Tuning a computed minibinder against the regulator GlvR

The target is GlvR, a transcriptional regulator of the helix-turn-helix (HTH) type from Thomasclavelia ramosa; the sequence used here may be only one domain of it. HTH proteins typically use that motif to bind DNA.

Target sequence: MLINQLDDEIIKNLSQSELYILHYVYDHPDEVIDMSIQELAKAVAFSSATILRFCKKLNFSGFAEFKFALKQQNKEIANLKKPISSMDSITSLYDDID

The binder is a minibinder of 89 residues.

Starting design: PSFEELVEEYPDLPPSLKKKIVKSYEENAKAAKELGIPLDELVDMYFKKKGIKFKSKDPKKKRLFRMLSLIFLKDLIKELKKKKKKKKQ

In silico complex, binder last:
Amino acid sequence: MLINQLDDEIIKNLSQSELYILHYVYDHPDEVIDMSIQELAKAVAFSSATILRFCKKLNFSGFAEFKFALKQQNKEIANLKKPISSMDSITSLYDDID
Amino acid sequence: PSFEELVEEYPDLPPSLKKKIVKSYEENAKAAKELGIPLDELVDMYFKKKGIKFKSKDPKKKRLFRMLSLIFLKDLIKELKKKKKKKKQ
């Protein structure tokens, strides 16, 4: 399952704290794959139990399976090379500011 | 309603996270004004840069997800400020 393309039903079931954890993962995908559950819990200022609940709501058996899926997703993104269109869009927007 | 009042509509957020969102909003709103880019557009640019596709039909959850993104805008804002200075030269 792609963590960047979660179904609406999964997103509906996430708590407000779990949405923040999701944001953190989106912003730090390469760092999270190298963290223990305790390190991630500290980074987001929640308990390890909260991290585990987040993983289970995403239909993973636990944090290890979640990290494996994230690592595979990171590999797929790296193989595509970050879309240049994202940077081109930022540059194009800048042309209109002045 | 004020932004602080909007944050209080989410009672299950820890108080420390609410404070972080409010602080980030204040800093980012100031930066948005200096850049001439509405804050909502900065959030959209952040999602595009990160490849985030958050699709929810719940308006309250969509708003929360966007409010949470404010915590993560600093690097994008730095990049845009650098580009604005170089383009003005």

Every structure and binding effect described here is computed, not measured, and however plausible, remains a prediction.

The starting design, the first template, meets the target through three regions. In the first, a loop holding Tyr10, Asp12 and Leu13 lies against the target's Gln16, Pro14 touches the target's Phe46, and Leu17, at the next helix, packs on the target's Tyr20. In the second, binder residues Tyr46 and Lys50 on helix 3 reach the target's Asp27, and the loop after them runs past the target's Tyr26, Ile11 and Asp8. The third is helix 4, where Lys61, Leu64, Phe65, Leu68, Ile71 and Phe72 line a largely nonpolar face against the target's Ile11, Leu19, Tyr20, Leu22 and His23. Each mutant below is built from the template, and it becomes the new template only if it is predicted to bind better.

Mutant 1. The swaps are Leu17Tyr + Glu79Thr, and the pair is predicted to bind worse, so the template stays. In the template, Leu17 packs on the target's Tyr20. Tyr17 keeps that contact, adds Phe46, and its side chain hydrogen-bonds to the backbone of the target's Val44. Position 79, on helix 4, has no steady target contact with either residue. The binder's pose shifts, however, and two helix 4 contacts disappear: the backbone hydrogen bond from Phe65 to His23 and the packing of Ile71 on Tyr20. Perhaps the bulkier, more polar tyrosine gains locally at the expense of that helix.

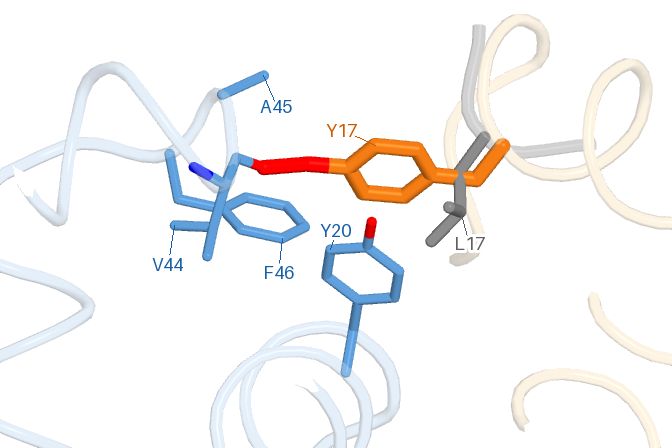
Close-up of the Leu17Tyr swap near the target's Tyr20, Val44, Ala45 and Phe46, with the old side chain in gray, the new one in orange and the target's residues in blue. Only one of the repeated predictions is pictured each time, with dashes for its possible hydrogen bonds; some don't hold up in repeat predictions, and the text doesn't count them.

Mutant 2. Lys55Glu + Lys84Leu is predicted to be tolerated: affinity stays about level, and the template is kept. Lys55 sits in the loop before helix 4 and only grazes the target's Asp8 and Ile11; Glu55 does the same. Position 84, far along helix 4, has no steady contact before or after. Elsewhere, Tyr46 now packs on Asp27 and Phe54 on Leu22, without a clear predicted benefit. Even a reversed charge probably matters little where the side chain hardly meets the target.

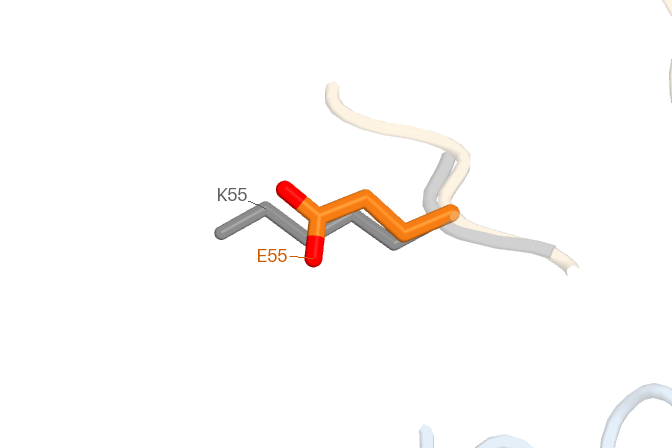
Close-up of the Lys55Glu swap, with no target residue close enough to be drawn.

Mutant 3. With Leu17Phe + Ile52Val, predicted affinity falls, and the template is unchanged. Phe17 holds Tyr20 and adds the target's Phe46, while Val52, in the loop after helix 3, still packs on Tyr26 as the isoleucine did. The losses lie at Lys61 on helix 4, whose side chain gives up its hydrogen bonds to the backbone of the target's Ile11 and Lys12, along with its packing on Ile11. A new backbone hydrogen bond from Lys50 to Asn4 doesn't make up for this in the prediction. The larger ring at 17 may disturb the fit farther away, but the smaller valine came with it, so the cause can't be assigned.

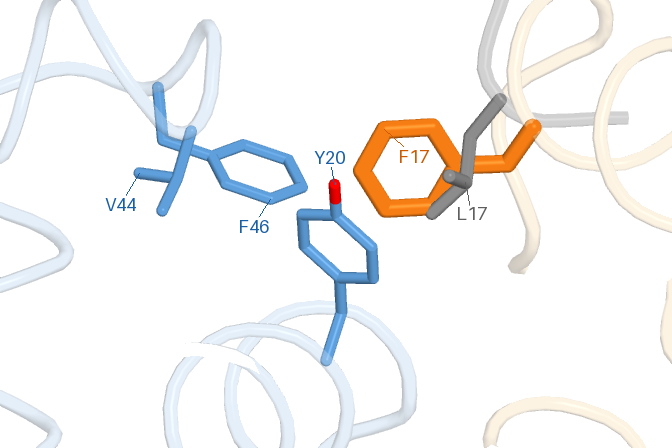
Close-up of the Leu17Phe swap near the target's Tyr20, Val44 and Phe46.

Mutant 4. The single swap Phe65His is expected to hurt, and the template stands. Phe65 is central to helix 4, packing on the target's Leu19, Leu22, His23 and Tyr26 while its backbone hydrogen-bonds to His23. His65 keeps the backbone bond and adds a side-chain hydrogen bond to His23, but it packs on His23 alone. Lys61 also loses its bonds to the backbone of Ile11 and Lys12 and its packing on Leu19. The likely reason is that a smaller, more polar ring is a poor replacement for phenylalanine in a nonpolar pocket.

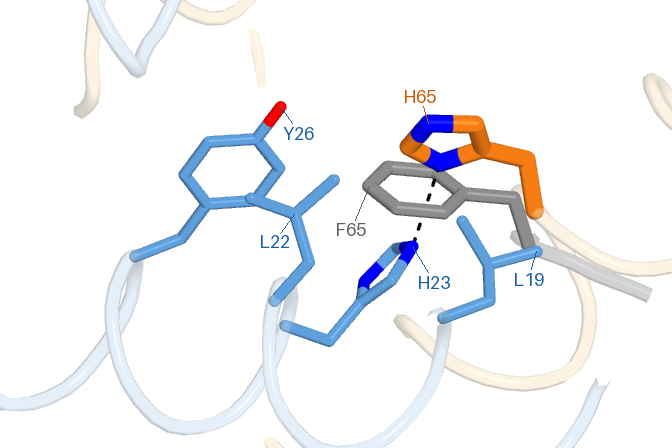
Close-up of the Phe65His swap near the target's Leu19, Leu22, His23 and Tyr26.

Mutant 5. Leu64Asn + Phe72Thr is predicted to weaken binding severely, and the template remains. Both positions are on helix 4. Leu64 packs on the target's Gln16, and Phe72 touches five target residues: Tyr20, His23, Tyr24, Asp27 and His28. The model finds no reliable placement for this mutant, so its new contacts can't be read. Both swaps trade a nonpolar side chain for a polar one, which plausibly costs the helix much of its grip, though the two effects can't be separated.

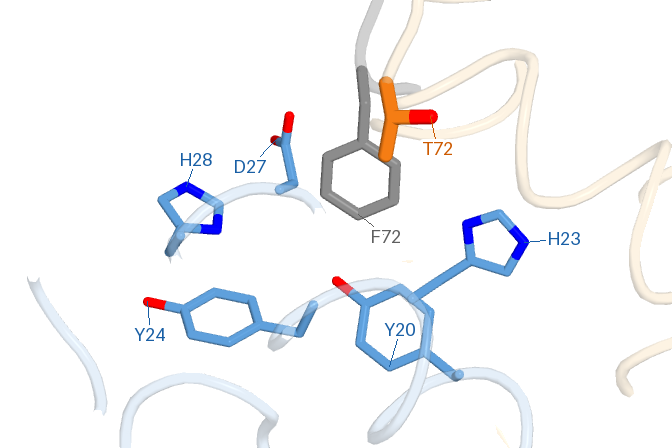
Close-up of the Phe72Thr swap near the target's Tyr20, His23, Tyr24, Asp27 and His28.

Mutant 6. Lys61Arg + Phe65Tyr is predicted to bind worse than the template, which is retained. Arg61 still hydrogen-bonds to the backbone of the target's Ile11 and Leu14 and packs on Lys12, but it loses the packing on Ile11 and Leu19. Tyr65 gains a hydrogen bond to Tyr26 and keeps its backbone bond to His23, yet no longer packs on Leu22. The pose moves too; Lys57 loses its backbone bond to Asp8, while Lys50 gains one to Asn4. As an inference, the added polar contacts don't repay the nonpolar packing given up.

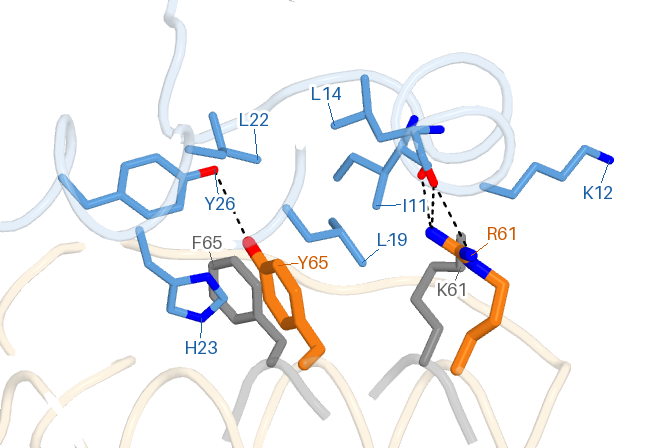
Close-up of the Lys61Arg and Phe65Tyr swaps near the target's Ile11, Lys12, Leu14, Leu19, Leu22, His23 and Tyr26.

Mutant 7. Tyr10Trp + Ile37Thr leaves predicted affinity essentially unchanged, so the template carries on. Tyr10, in the first loop, packs on the target's Gln16, and Trp10 does likewise. Residue 37, in another loop, has no steady contact in either version. The pose shifts somewhat, and Lys61 loses its hydrogen bond to the backbone of Ile11. One large aromatic ring probably serves about as well as another against Gln16.

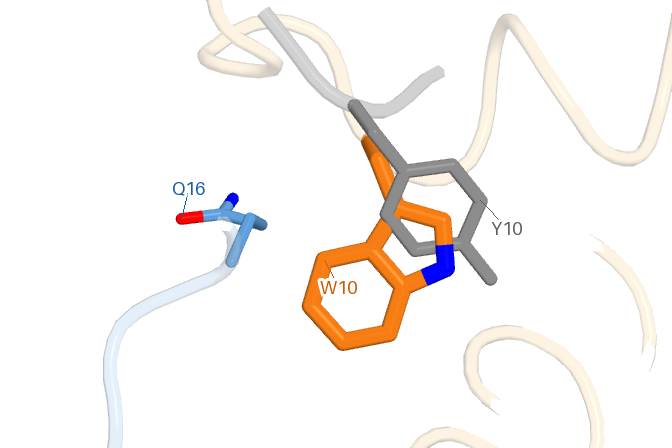
Close-up of the Tyr10Trp swap near the target's Gln16.

Mutant 8. Pro14His + Met45Ile is predicted to bind better, and this mutant becomes the new template. Pro14 packs on the target's Phe46 from the first loop. His14 keeps that contact, and its backbone, not its ring, now hydrogen-bonds to Gln16. Residue 45, on helix 3, has no steady contact before or after. As the pose shifts, Leu17 gains packing on Gln16, whereas Tyr10 and Asp12 let go of it. Replacing the rigid proline may let the loop settle differently, but the gain belongs to the pair, since neither swap is tested alone.

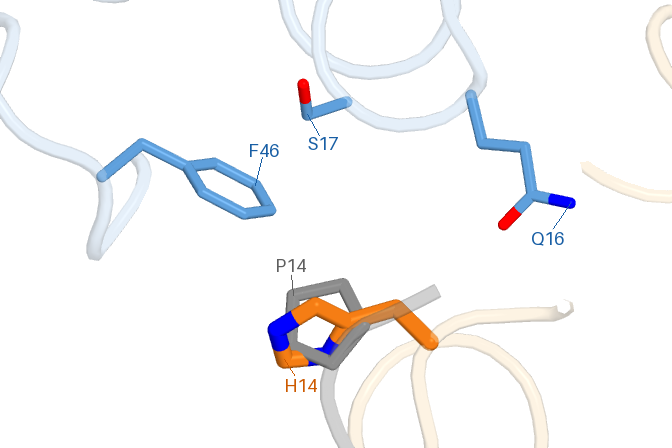
Close-up of the Pro14His swap near the target's Gln16, Ser17 and Phe46.

Mutant 9. Leu13His + Phe65Arg is predicted to be highly damaging, and the template from mutant 8 stays. In that template Leu13 packs on the target's Gln16, and Phe65 packs on Leu22, His23 and Tyr26 with its backbone bond to His23 intact. The mutant can't be placed with confidence, so there are no new contacts to compare. A charged arginine among nonpolar and aromatic neighbors is a plausible culprit, though the loop swap may contribute.

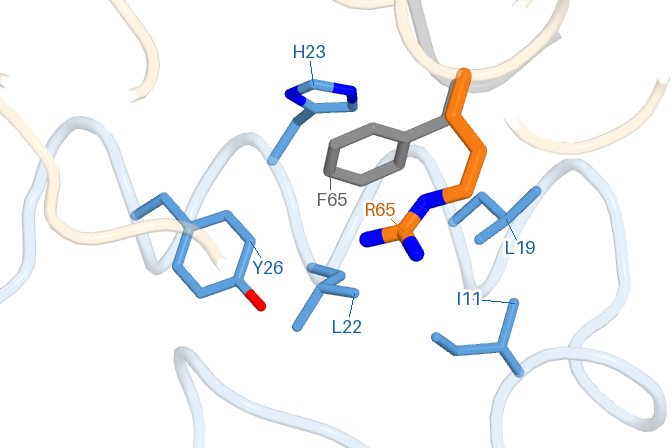
Close-up of the Phe65Arg swap, laid onto the earlier design's pose, near the target's Ile11, Leu19, Leu22, His23 and Tyr26.

Mutant 10. For Leu17Met + Lys61Ile, predicted affinity drops, and the template holds. Leu17 now packs on the target's Gln16, Tyr20 and Phe46; Met17 keeps only Tyr20. Lys61 packs on Ile11, Lys12 and Leu19 and hydrogen-bonds to the backbone of Leu14, but Ile61 retains only Lys12. His14 also loses its touch on Phe46 and its backbone bond to Gln16. Contacts shrink at both sites, perhaps because neither new side chain has the right shape for its place, and the pairing hides which matters more.

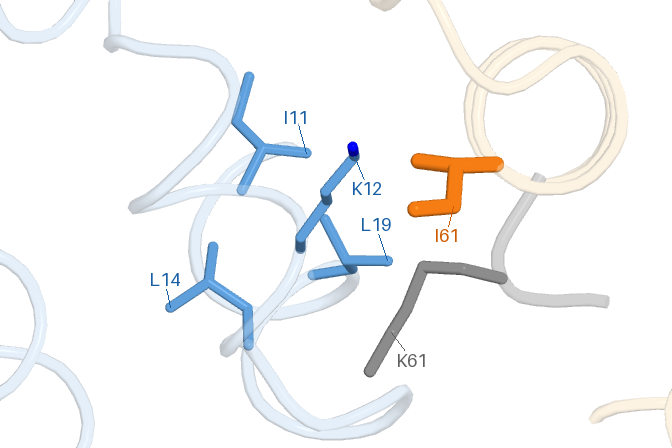
Close-up of the Lys61Ile swap near the target's Ile11, Lys12, Leu14 and Leu19.

Mutant 11. Lys61Leu, made alone, is predicted to strengthen binding and supplies the next template. The lysine's packing on Leu19 and its bond to the backbone of Leu14 are gone, but Leu61 still packs on the target's Ile11 and Lys12. Elsewhere, Lys50 now packs on Asp27 and Phe72 on His28, while Lys57 loses its backbone bond to Asp8. A likely reason is that leucine suits the nonpolar Ile11 and removes a positive charge from beside the target's own Lys12.

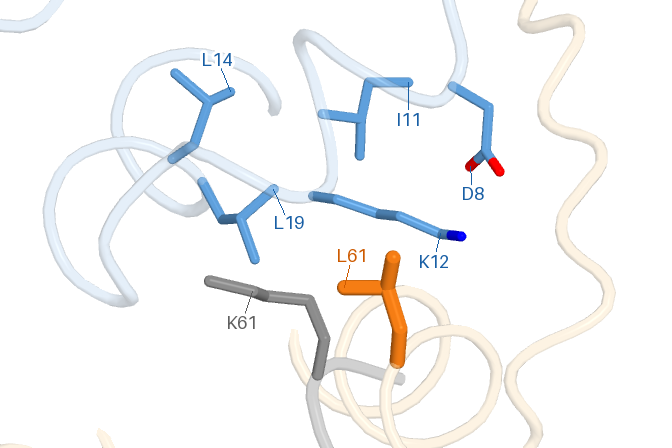
Close-up of the Lys61Leu swap near the target's Asp8, Ile11, Lys12, Leu14 and Leu19.

Mutant 12. Leu61Ser, again a single swap, is predicted to bind worse, leaving the template as it was. Leu61 packs on the target's Ile11 and Lys12; Ser61 has only a faint touch on Lys12. Farther along helix 4, Lys87 stops packing on Asp95. Serine is probably too short and too polar to fill the space beside Ile11.

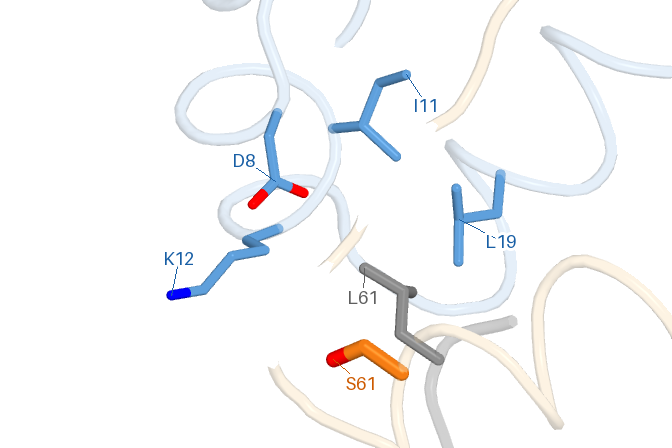
Close-up of the Leu61Ser swap near the target's Asp8, Ile11, Lys12 and Leu19.

Mutant 13. Leu61Phe + Leu76Tyr is predicted to be damaging, so the template is not replaced. Phe61 keeps the target's Ile11 and Lys12 and adds Leu19. Leu76, on helix 4, merely brushes Ile90, and Tyr76 has no steady contact. Other contacts vanish: the hydrogen bond from Ser56 to Asp8, Leu68 on Tyr20, and Phe72 on His28. The extra bulk at 61 might unsettle its surroundings, but the second swap leaves that open.

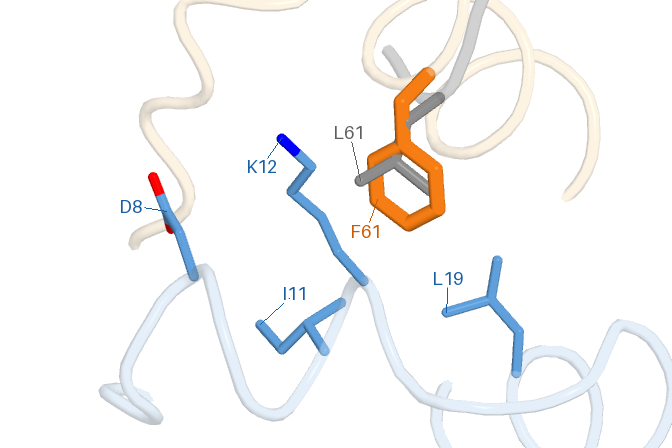
Close-up of the Leu61Phe swap near the target's Asp8, Ile11, Lys12 and Leu19.

Mutant 14. Tyr46Phe + Phe72Tyr is predicted to bind far worse, and the template survives. On helix 3, Tyr46 hydrogen-bonds to the target's Asp27, while Phe72 packs on Tyr20, His23, Tyr24, Asp27 and His28. No trustworthy pose emerges for the mutant. Phenylalanine has no hydroxyl with which to keep the bond to Asp27, and Tyr72 brings a polar group into a tightly surrounded site; either could be to blame.

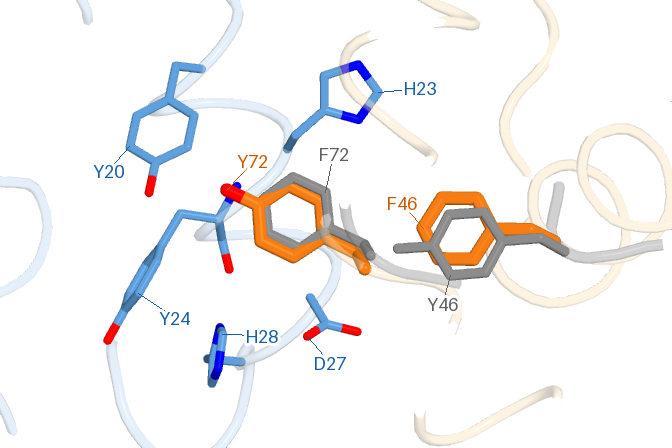
Close-up of the Tyr46Phe and Phe72Tyr swaps near the target's Tyr20, His23, Tyr24, Asp27 and His28.

Mutant 15. Glu41Asp + Phe72Leu is expected to hurt badly, and the template persists. Glu41, on helix 3, lightly touches the target's Leu93, whereas Phe72 holds its five target neighbors. Here too the mutant's placement is too uncertain to read. Leucine is nonpolar but lacks an aromatic ring, which may leave the site underfilled; the small change at 41 can't be ruled out as a contributor.

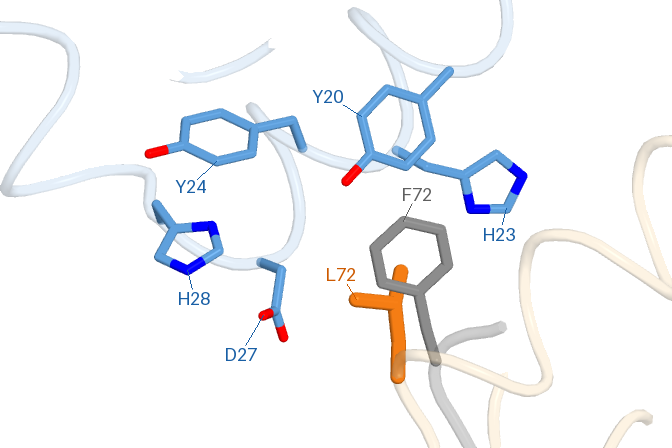
Close-up of the Phe72Leu swap near the target's Tyr20, His23, Tyr24, Asp27 and His28.

Mutant 16. Ser69Tyr + Asp75Ile produces a large fall in predicted affinity, and the template is kept. Both residues are on helix 4: Ser69 sits close to the target's His23 with only a glancing touch, and Asp75 has no steady contact. The model gives no dependable arrangement for the mutant. A large tyrosine may not fit where a small serine sits, though the contacts can't confirm this or separate the two swaps.

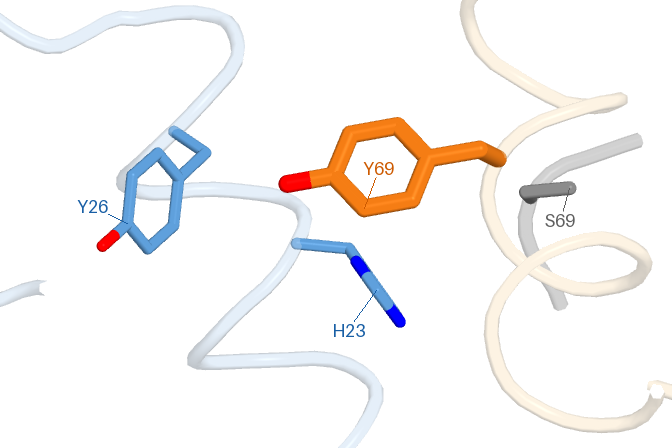
Close-up of the Ser69Tyr swap near the target's His23 and Tyr26.

Mutant 17. Glu41Ser + Gly51Arg is predicted to be advantageous, and it replaces the template. Ser41 gives up the glutamate's faint touch on the target's Leu93. Gly51, in the loop after helix 3, barely reaches Asn4, while Arg51 packs on Ile77 and Lys81. Lys83 on helix 4 also gains a salt bridge with the target's Asp95. Arg51 lies near the like charge of Lys81, so its benefit, if it has one, more likely comes from packing than from charge. The two swaps share the credit.

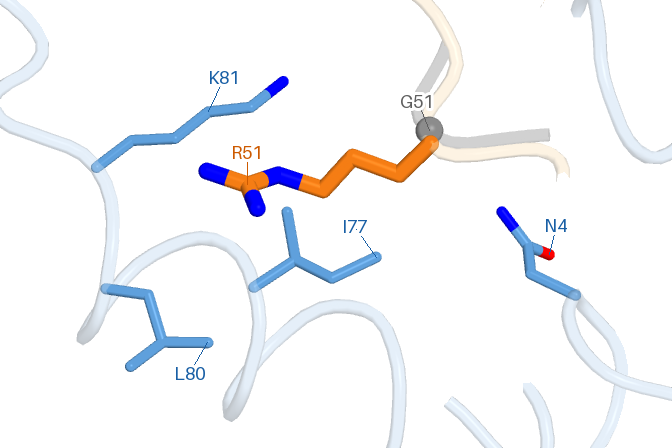
Close-up of the Gly51Arg swap near the target's Asn4, Ile77, Leu80 and Lys81.

Mutant 17 is the best design overall, predicted to bind far better than the starting one. It carries Pro14His, Glu41Ser, Met45Ile, Gly51Arg and Lys61Leu.

Final design: PSFEELVEEYPDLHPSLKKKIVKSYEENAKAAKELGIPLDSLVDIYFKKKRIKFKSKDPKLKRLFRMLSLIFLKDLIKELKKKKKKKKQ

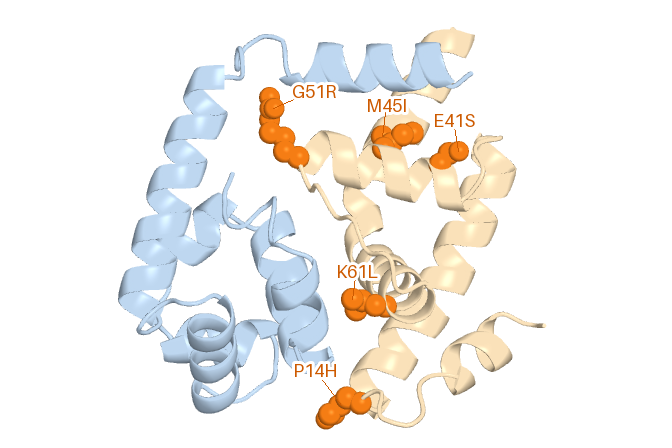
The whole final complex, with the target in pale blue, the binder in pale orange and the side chains that differ from the start shown as orange spheres.

What does this target want from a binder? The predictions favor a nonpolar helix 4 laid against the target's Ile11, Leu19, Tyr20 and His23. Phenylalanine is favored at 65: histidine alone is predicted to be worse, and tyrosine and arginine fare poorly in pairs. Phenylalanine also looks best at 72, where threonine, tyrosine and leucine all accompany large predicted losses, though never as lone swaps. At 61, leucine is predicted to beat both lysine and serine in single swaps; arginine, isoleucine and phenylalanine do no better, but each arrives with a partner.

Near the target's Tyr20 and Phe46, leucine at 17 is the safer choice. Tyrosine, phenylalanine and methionine all sit in weaker predicted pairs, even when an aromatic ring adds a contact. Histidine at 14 is favored together with isoleucine at 45. Around the target's Asp27, the final model relies on the hydroxyl of Tyr46 and the positive charge of Lys50; the first is challenged only alongside position 72, and the second is never varied. Lys83 plays a similar charged role opposite Asp95. Arginine at 51 is favored alongside serine at 41.

The predictions advise against polar or charged side chains in the nonpolar face of helix 4 and, more tentatively, against bulk at 69. They also show that a new contact is not a gain in itself, since several mutants add one and are still predicted to bind worse. Positions that barely meet the target, such as 55 and 84, appear free to vary.